Student: The target is a DUF2835 family protein from Gammaproteobacteria. Its site spans the N-terminal tail, strands near the C-terminus, and a helical patch with nearby loops. The binder is an antibody Fv, with heavy (HC) and light (LC) chains each numbered sequentially.

Target: MSNPGPAVSSIDVRLSIPAQEYLRLYQSGVANVSAVAVDGRRVQFPSRALRPFVTHQGVVGMFRLYLDEDNRLVNLVRV

Starting binder: VH: EVQLLESGGDLIQPGGSLRLSCAASGVTISNNLLSWVRQAPGKGLEWVSIIQIGGNTYYADSVKGRFTISRDNSKNTLYLQMHSLRAEDTAVYYCARSWLFYGMDVWGKGTTVTVSS VL: DIVMTQSPSFLSASVGDRVTITCRASQGISKYLAWYQQKPGKAPKLLIQAASTLQSGVPSRFSGSGSGTEFTLTISSLQPEDFATYYCQQADEYPYTFGQGTKVEIK

Modelled complex:
Amino acid sequence: MSNPGPAVSSIDVRLSIPAQEYLRLYQSGVANVSAVAVDGRRVQFPSRALRPFVTHQGVVGMFRLYLDEDNRLVNLVRV
Amino acid sequence: EVQLLESGGDLIQPGGSLRLSCAASGVTISNNLLSWVRQAPGKGLEWVSIIQIGGNTYYADSVKGRFTISRDNSKNTLYLQMHSLRAEDTAVYYCARSWLFYGMDVWGKGTTVTVSS
Amino acid sequence: DIVMTQSPSFLSASVGDRVTITCRASQGISKYLAWYQQKPGKAPKLLIQAASTLQSGVPSRFSGSGSGTEFTLTISSLQPEDFATYYCQQADEYPYTFGQGTKVEIK
């Protein structure tokens, strides 16, 4: 298990995860979030990557996932 | 092969400003996460700042509002702009390739900043 | 901020000894912990990431274990070149934070 490589692609997802749902995922420790991207493809990524964006309203907004050559998450930003 | 080379460290008076540079080769900085880490003389390591792909930045509390991390993609160079320097900012400053959830696997040799009256 | 506490801060050991360094996090960080080696005048070198994954080119006498809040770095048979300071670092959330370091001296 090595570090991801450099980012070579990105995919945008819109999220609306209620705060209680996110807390449950976070407390489980290793849960993935599944979402449908703007372009219609399904994506999964670690729920812990969303922690910087959590509010009392949960995780809401448009996010850009940067992916390496093997489709591993390099980082995730709110756009 | 990824290489990082810091420069711009100097002797400066308190309240002064200084910009550090980190020239990267073998990697495109716009596709990577990069951090600054510092080490005061005889002390441990302190993470200072990170710039993410897409431009988001994060800072240690000790430097928020005084330091700005940035990059120039055309020069493949990372910067740390430091203002309002204090004696406790005296350190060797390293740039390092960073990752979400993983350690920093490539480090520069460091550049020394000394803040002294 | 997540406080990382190493123990011991200093140790003296002989070549061939088994050395264990402990790192504790002030809150759970899952497996997102790295270990570094630093020799005087040099930049840190990443040894282990994700608590237990050995980096390429790092001798197999180094190993890591743990999850949650308690982690260990083990050197199974200390060599003269292992004289250095060792740091742990959590990579779970910003700001990233390091332990205070463990200086290993050879008797």
């Amino acid at each position: 298990m090595s570090n991801p490589g450099p980012a070579v692609s990105s995919i945008d997802v819109r999220l609306s995860i209620p705060a209680q749902e996110y807390l449950r995922l976070y407390q489980s420790g290793v849960a993935n979030v599944s979402a449908v991207a703007v372009d219609g493809r399904r994506v999964q990524f670690p729920s812990r990557a969303l922690r910087p964006f959590v509010t009392h309203q949960g995780v809401v907004g448009m996010f850009r996932l940067y992916l390496d050559e093997d489709n591993r998450l390099v980082n995730l930003v709110r756009v | 092969e990824v290489q990082l080379l810091e420069s711009g460290g100097d002797l400066i008076q308190p309240g002064g400003s200084l910009r550090l540079s980190c020239a990267a080769s073998g990697v495109t900085i716009s596709n990577n996460l990069l951090s600054w880490v510092r080490q005061a003389p005889g002390k441990g390591l302190e993470w200072v700042s990170i710039i993410q792909i897409g431009g988001n930045t994060y800072y240690a509390d000790s430097v928020k509002g005084r330091f700005t991390i940035s990059r120039d993609n055309s020069k493949n160079t990372l910067y740390l702009q430091m203002h309002s320097l204090r004696a406790e900012d005296t350190a060797v400053y390293y740039c390092a390739r960073s990752w979400l959830f993983y350690g920093m696997d490539v480090w520069g040799k460091g550049t020394t900043v000394t803040v002294s009256s | 901020d997540i406080v990382m506490t190493q123990s011991p801060s200093f140790l003296s050991a002989s070549v061939g000894d088994r050395v264990t360094i402990t790192c504790r996090a002030s809150q759970g960080i899952s497996k997102y912990l790295a270990w570094y080696q630093q020799k005087p005048g040099k930049a840190p070198k990443l040894l282990i990431q994700a608590a237990s994954t050995l980096q390429s080119g790092v001798p197999s006498r180094f190993s890591g274990s743990g999850s949650g809040t308690e982690f260990t770095l083990t050197i199974s048979s200390l060599q003269p070149e292992d004289f250095a300071t060792y740091y742990c670092q959590q990579a779970d959330e910003y700001p990233y934070t390091f332990g205070q370091g463990t200086k290993v001296e050879i008797k």

Tutor: Every structure and binding effect here is a computed prediction, not a measurement. Each candidate is compared with the reference, the best design so far.

Student: What comes of changing HC asparagine 32 to tyrosine and HC isoleucine 53 to leucine?

Tutor: The pair is predicted to be highly advantageous and becomes the reference. HC Asn32 only grazes target Pro6, whereas tyrosine rests against it, as HC Asn31 now does too. HC Leu53 keeps isoleucine's contacts with target Tyr66, Val74 and Asn75. Aromatic rings pair well with proline, which may explain the gain, though neither substitution is tested alone.

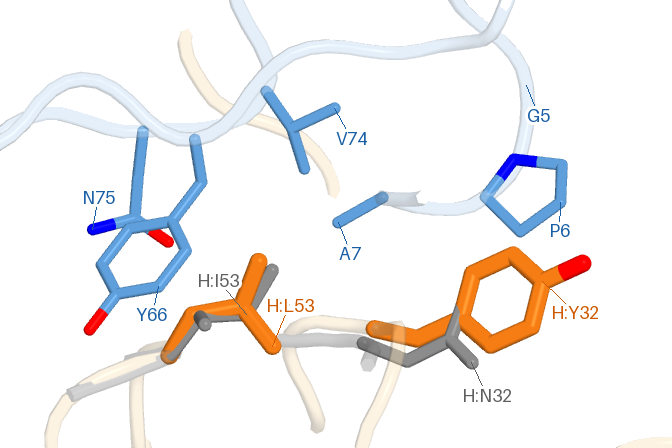
HC asparagine 32 to tyrosine and isoleucine 53 to leucine near target Pro6 and Tyr66, with old side chains gray, new ones orange and target residues blue. The close-ups each come from a single predicted structure, whose polar contacts are dashed; the text counts only contacts that most of the models share.

Student: And HC tryptophan 99 to alanine with LC isoleucine 29 to leucine?

Tutor: That is computed to be strongly unfavorable. In the reference, HC Trp99 lies against target Asn3, Pro4 and Gly5, while LC Ile29 just reaches target Arg48. The candidate has no reliable bound arrangement, so its contacts cannot show which substitution is responsible.

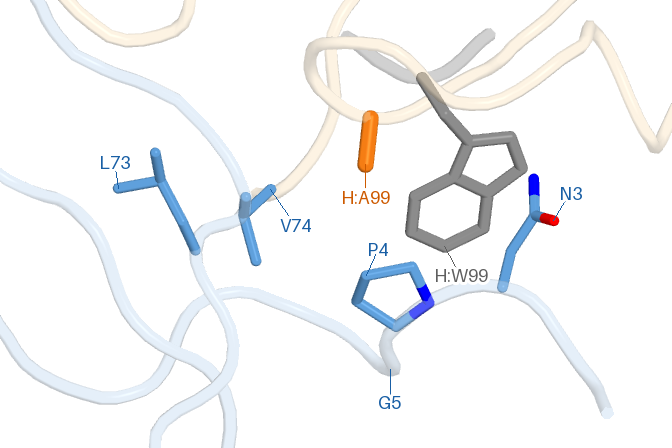
HC tryptophan 99 to alanine beside target Asn3, Pro4 and Gly5.

Student: What about HC glutamine 52 to aspartate and LC glutamate 93 to aspartate?

Tutor: They are predicted to be tolerated, with no clear change, so the reference stays. HC Asp52 only brushes target Asn75, where glutamine sits snugly, and HC Leu100 loses its contact there. LC Asp93 preserves the salt bridge to target Arg51, suggesting that a shorter acid can serve.

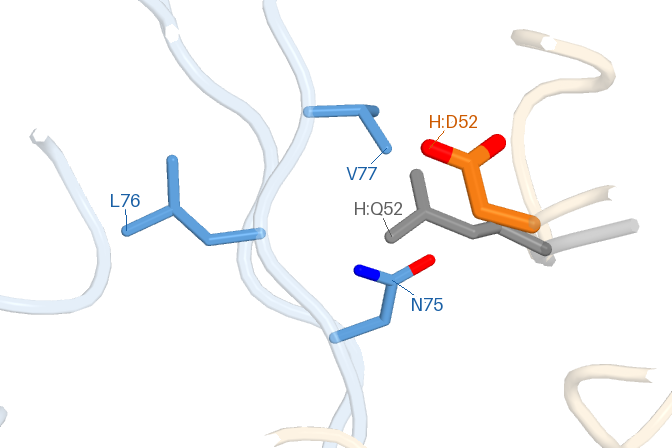
HC glutamine 52 to aspartate near target Asn75 and Val77.

Student: Suppose we change HC phenylalanine 101 to leucine and HC tyrosine 102 to histidine?

Tutor: The result is predicted to be severely damaging, and no dependable complex emerges. In the reference, HC Phe101 meets target Arg48 and Ala49, and HC Tyr102 lines target Ser2, Asn3 and Pro4. Smaller side chains may cover these surfaces poorly, although either substitution could dominate.

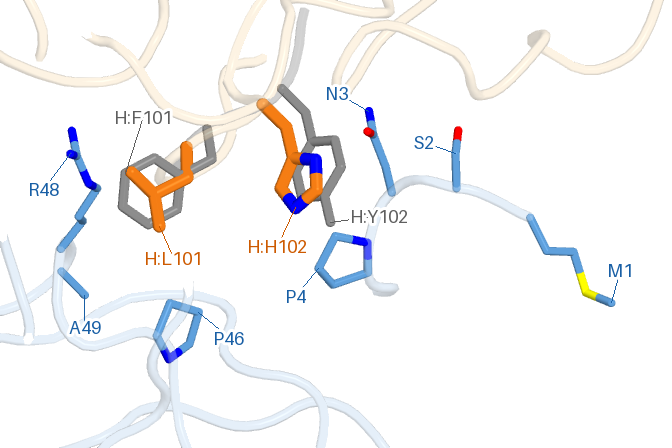
HC phenylalanine 101 to leucine and tyrosine 102 to histidine, with target Asn3, Pro4, Arg48 and Ala49.

Student: How do HC asparagine 31 to glutamine and HC aspartate 105 to proline fare?

Tutor: They are computed to be unfavorable. HC Gln31 keeps asparagine's contacts and adds packing and hydrogen bonding at target Ala7. Elsewhere, HC Leu100 leaves target Asn75, and LC Thr53 loses its hydrogen bond to target Met1. HC position 105 hardly reaches target Asn3 either way, but proline's restricted backbone might reshape CDR-H3.

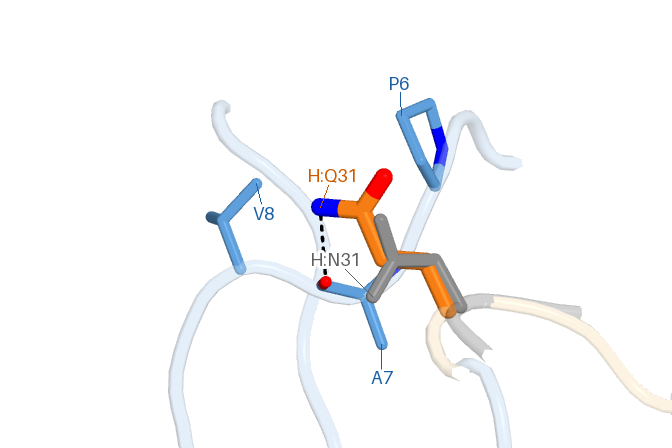
HC asparagine 31 to glutamine beside target Pro6 and Ala7.

Student: What happens with HC tryptophan 99 to alanine plus LC serine 30 to phenylalanine?

Tutor: This combination is predicted to be advantageous, and both substitutions enter the reference. LC Phe30 keeps serine's contact with target Arg48 and extends to Gly29 and Val30, a plausible seat for a nonpolar ring. HC Ala99 retains only target Asn3, but HC Tyr32 now covers target Gly5, while HC Tyr102 and Gly103 hydrogen-bond to target Arg72 and Asn3, respectively. Some packing on target Asn75 and Asn3 disappears. The tryptophan is evidently dispensable here, which casts suspicion on alanine's earlier partner, LC Leu29.

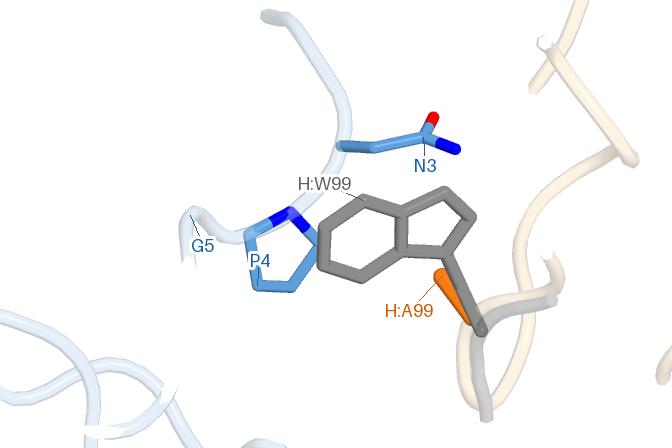
HC tryptophan 99 to alanine, with target Asn3, Pro4 and Gly5.

Student: And HC leucine 53 to glutamate with LC glutamate 93 to leucine?

Tutor: These are computed to be very unfavorable, leaving the binder's placement uncertain. Glutamate brings a charge to where HC Leu53 meets target Tyr66 and Val74, while leucine cannot reproduce the salt bridge from LC Glu93 to target Arg51. Either mismatch could be costly.

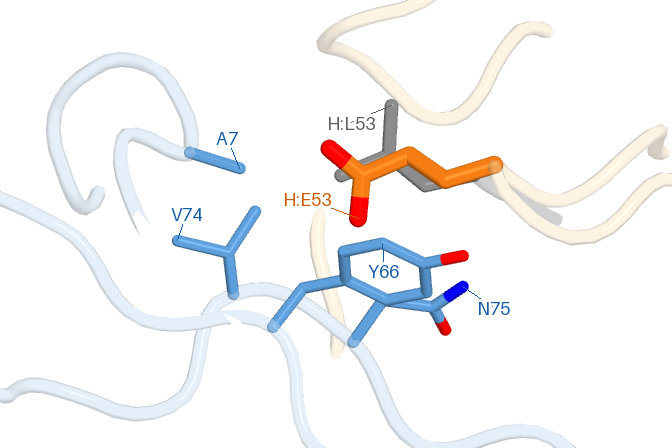
HC leucine 53 to glutamate near target Tyr66, Val74 and Asn75.

Student: What of HC leucine 53 to isoleucine and HC tyrosine 58 to asparagine?

Tutor: The candidate is predicted to be damaging. HC Ile53 keeps leucine's contacts, but HC Asn58 gives up tyrosine's packing against target Pro52. HC Asn56 also slips off target Val77, and HC Ala99 off target Asn3. Losing a ring against proline is one plausible cause.

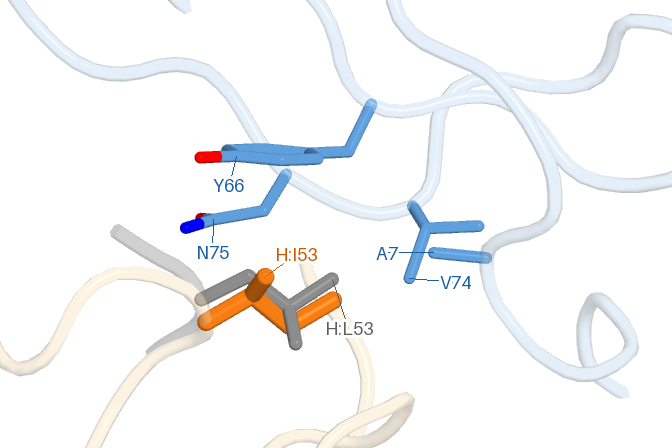
HC leucine 53 to isoleucine beside target Tyr66, Val74 and Asn75.

Student: What if HC leucine 53 to isoleucine comes with HC alanine 99 to isoleucine?

Tutor: That pairing is computed to be strongly unfavorable. HC Ile99 reaches target Pro4 as well as Asn3, yet HC Tyr102 loses its contacts with target Asn3 and Arg72. The backbone hydrogen bond from HC position 53 to target Asn75 also goes, as does HC Asn56's packing on target Val77. The new shapes may displace their neighbors.

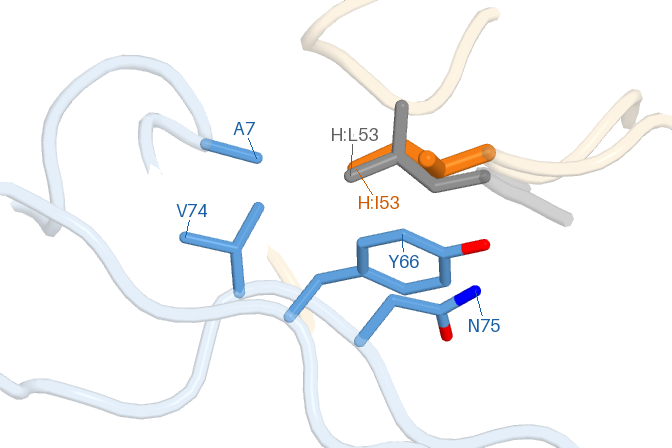
HC leucine 53 to isoleucine, with target Ala7, Tyr66, Val74 and Asn75.

Student: How about HC glycine 54 to phenylalanine and LC isoleucine 29 to serine?

Tutor: Together they are predicted to be severely damaging, with no trustworthy bound model. HC Gly54 only skims target Tyr66 and Val77, as LC Ile29 does target Arg48, so contacts explain little. Glycine's flexibility and isoleucine's bulk may instead maintain their loops' shapes.

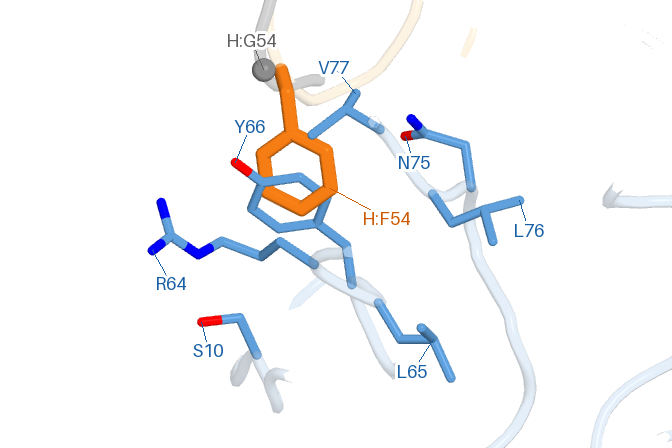
HC glycine 54 to phenylalanine, overlaid on the reference pose near target Tyr66 and Val77.

Student: And HC glycine 54 to tyrosine with LC phenylalanine 30 to tryptophan?

Tutor: The effect is computed to be highly unfavorable. HC Tyr54 gains packing on target Val77 and Val79, and LC Trp30 adds target Ala31. However, HC Leu53 trades target Val74 for Asn75, and HC Asn56 leaves target Val77. Larger rings touch more surface but may disturb the existing fit.

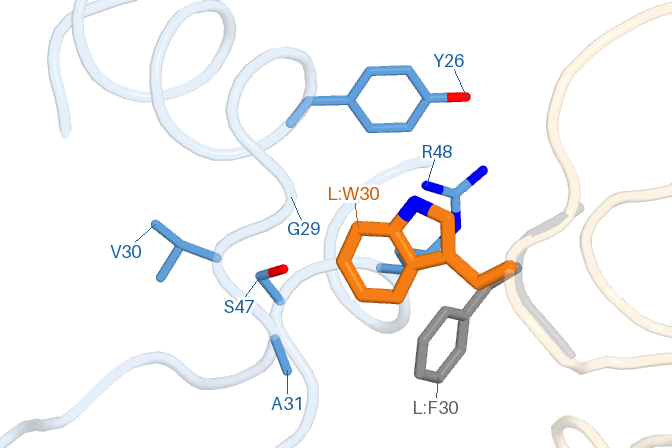
LC phenylalanine 30 to tryptophan among target Gly29, Val30, Ala31 and Arg48.

Student: What follows from HC asparagine 56 to threonine, HC tyrosine 102 to tryptophan and LC isoleucine 29 to leucine?

Tutor: The trio is predicted to be very damaging. HC Thr56 lacks asparagine's hydrogen bond to target Leu76 and its packing on Val77. HC Trp102 spreads to target Met1 and Ser2 but forfeits the hydrogen bond to Arg72. LC Leu29 has no lasting contact, and target Val74 meets HC Ala99 instead of HC Leu33. LC Leu29 again accompanies a large decline, but the causes cannot be separated.

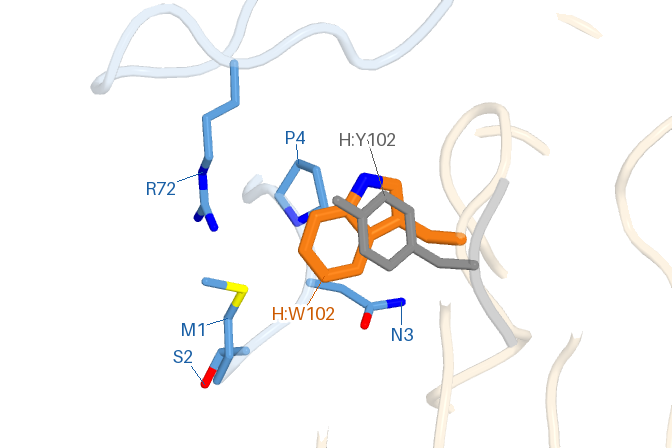
HC tyrosine 102 to tryptophan beside target Met1 through Pro4 and Arg72.

Student: What do HC leucine 33 to alanine and HC tyrosine 102 to aspartate do?

Tutor: They are computed to be strongly unfavorable, and the binder finds no convincing position. Alanine is probably too short to replace HC Leu33 against target Val74 and Asn75. Aspartate could in principle attract target Arg72, but lacks the ring that HC Tyr102 lays against target Asn3 and Pro4.

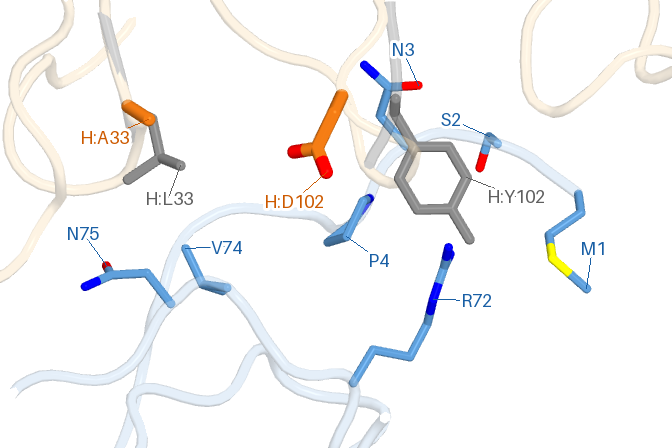
HC leucine 33 to alanine and tyrosine 102 to aspartate, overlaid on the reference pose near target Pro4, Arg72 and Val74.

Student: Suppose we take HC leucine 53 to serine and LC glutamine 49 to tryptophan?

Tutor: This is predicted to be severely damaging, with the complex left uncertain. Serine offers little of HC Leu53's nonpolar surface to target Tyr66 and Val74. The framework residue LC Gln49 hydrogen-bonds to target Asn3 and the Met1 backbone, which a bulky tryptophan is unlikely to mimic.

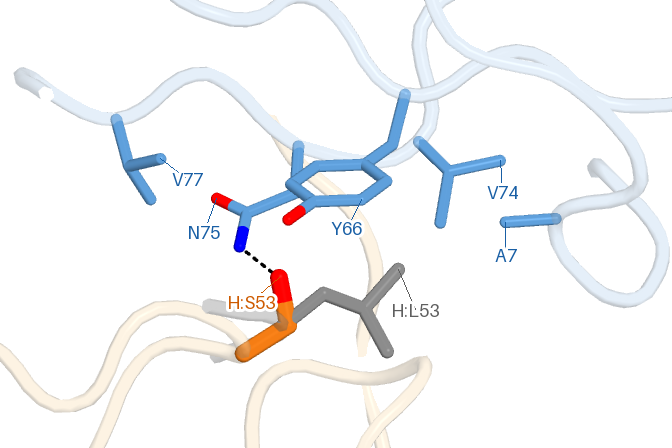
HC leucine 53 to serine near target Tyr66, Val74 and Asn75.

Student: What about HC asparagine 31 to leucine, HC leucine 53 to valine and HC asparagine 56 to threonine?

Tutor: The set is computed to be favorable and becomes the reference. HC Leu31 keeps the contact with target Pro6 and the backbone hydrogen bond to Ala7. HC Val53 exchanges target Val74 for Ala7, retaining Tyr66 and the hydrogen bond to Asn75. HC Thr56 loses the bond to target Leu76 and merely grazes Val77. The contacts do not clearly explain the gain, though a better nonpolar match around target Pro6 and Ala7 is possible.

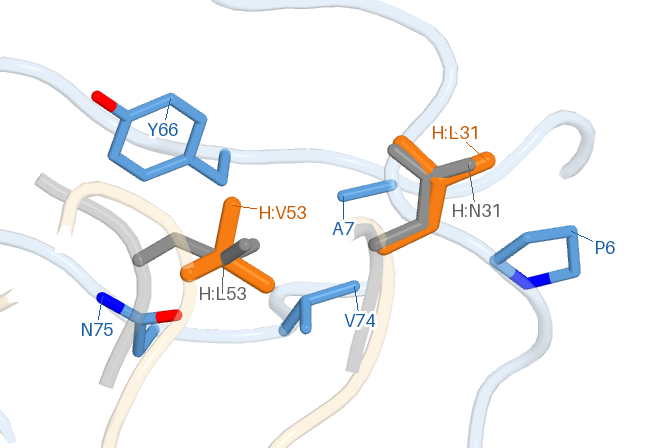
HC leucine 53 to valine and asparagine 31 to leucine, with target Pro6, Ala7 and Tyr66.

Student: And LC tyrosine 32 to glutamine with LC glutamine 49 to lysine?

Tutor: Those are predicted to be damaging. LC Gln32 scarcely reaches target Arg48, which tyrosine lies against, and LC Gly28 loses its backbone hydrogen bond to that arginine. LC Lys49 keeps glutamine's bonding partners, while target Asn3 bonds to HC Asp105 instead of HC Gly103. Weaker support for target Arg48 may be the cost, even though LC Phe30 gains target Tyr26.

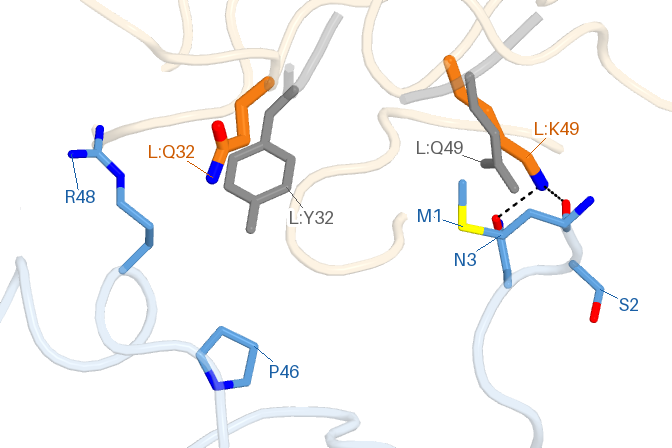
LC glutamine 49 to lysine and tyrosine 32 to glutamine near target Met1, Asn3 and Arg48.

Student: How do HC leucine 31 to isoleucine and HC leucine 33 to methionine compare with the reference?

Tutor: They are computed to be highly unfavorable. HC Ile31 keeps leucine's contacts and adds packing on target Ala7, while HC Met33 holds target Asn75 but loses Val74. That modest difference hardly explains so large a decline, but it suggests that shape matters alongside hydrophobicity.

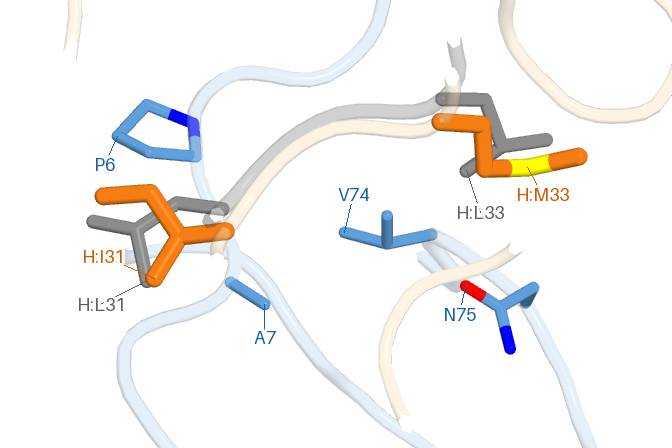
HC leucine 31 to isoleucine and leucine 33 to methionine, with target Pro6, Ala7, Val74 and Asn75.

Student: What happens with HC glycine 54 to isoleucine, LC phenylalanine 30 to histidine and LC threonine 53 to serine?

Tutor: The candidate is predicted to be very damaging and yields no reliable complex. Histidine is more polar than LC Phe30, which covers target Gly29, Val30 and Arg48, and serine trims LC Thr53 where it meets target Met1. HC Gly54 only brushes target Tyr66, yet every candidate enlarging it fares badly, suggesting a need for space or flexibility.

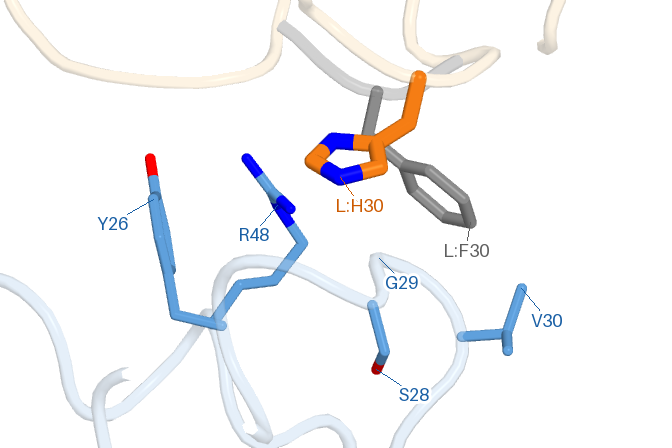
LC phenylalanine 30 to histidine beside target Gly29, Val30 and Arg48.

Student: Which design comes out best overall?

Tutor: It carries HC Leu31, Tyr32, Val53, Thr56 and Ala99, with LC Phe30. Relative to the start, these substitutions together are predicted to be highly advantageous, and the interface is modelled with confidence.

Final binder: VH: EVQLLESGGDLIQPGGSLRLSCAASGVTISLYLLSWVRQAPGKGLEWVSIIQVGGTTYYADSVKGRFTISRDNSKNTLYLQMHSLRAEDTAVYYCARSALFYGMDVWGKGTTVTVSS VL: DIVMTQSPSFLSASVGDRVTITCRASQGIFKYLAWYQQKPGKAPKLLIQAASTLQSGVPSRFSGSGSGTEFTLTISSLQPEDFATYYCQQADEYPYTFGQGTKVEIK

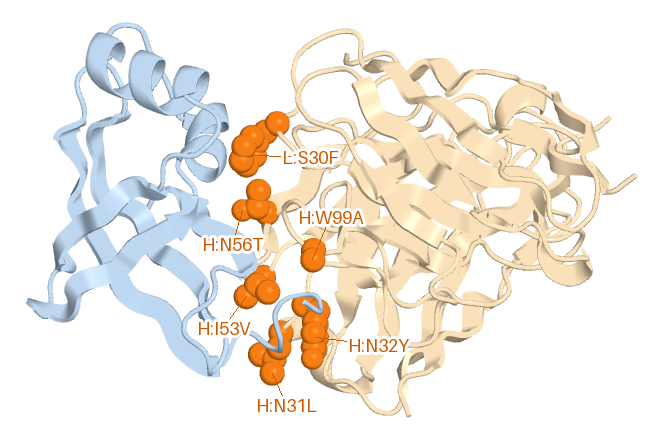
The whole final complex, with the target pale blue, the binder pale orange and side chains that differ from the start as orange spheres.

Student: So what does this target want from a binder?

Tutor: Along the target's N-terminal tail, the predictions favor aromatic rings against prolines: HC Tyr32 on target Pro6 and HC Tyr102 on target Pro4. Hydrogen bonds come from LC Gln49 and the backbones of HC Leu31 and Gly103, and HC position 99 can be small, at least alongside LC Phe30.

On the strands, they favor aliphatic side chains, with leucine at HC 33 against target Val74 and valine or leucine at HC 53 against target Tyr66. Around target Arg48 they favor the rings of HC Phe101, LC Phe30 and LC Tyr32, with acids at LC 92 and 93 pairing with target Arg48 and Arg51.

They disfavor candidates that put polar residues at HC 53, enlarge HC Gly54, replace HC Leu33 or LC Ile29, or swap out those aromatic rings, even when new contacts appear. Because the substitutions always come in groups, each preference for a single position remains an inference.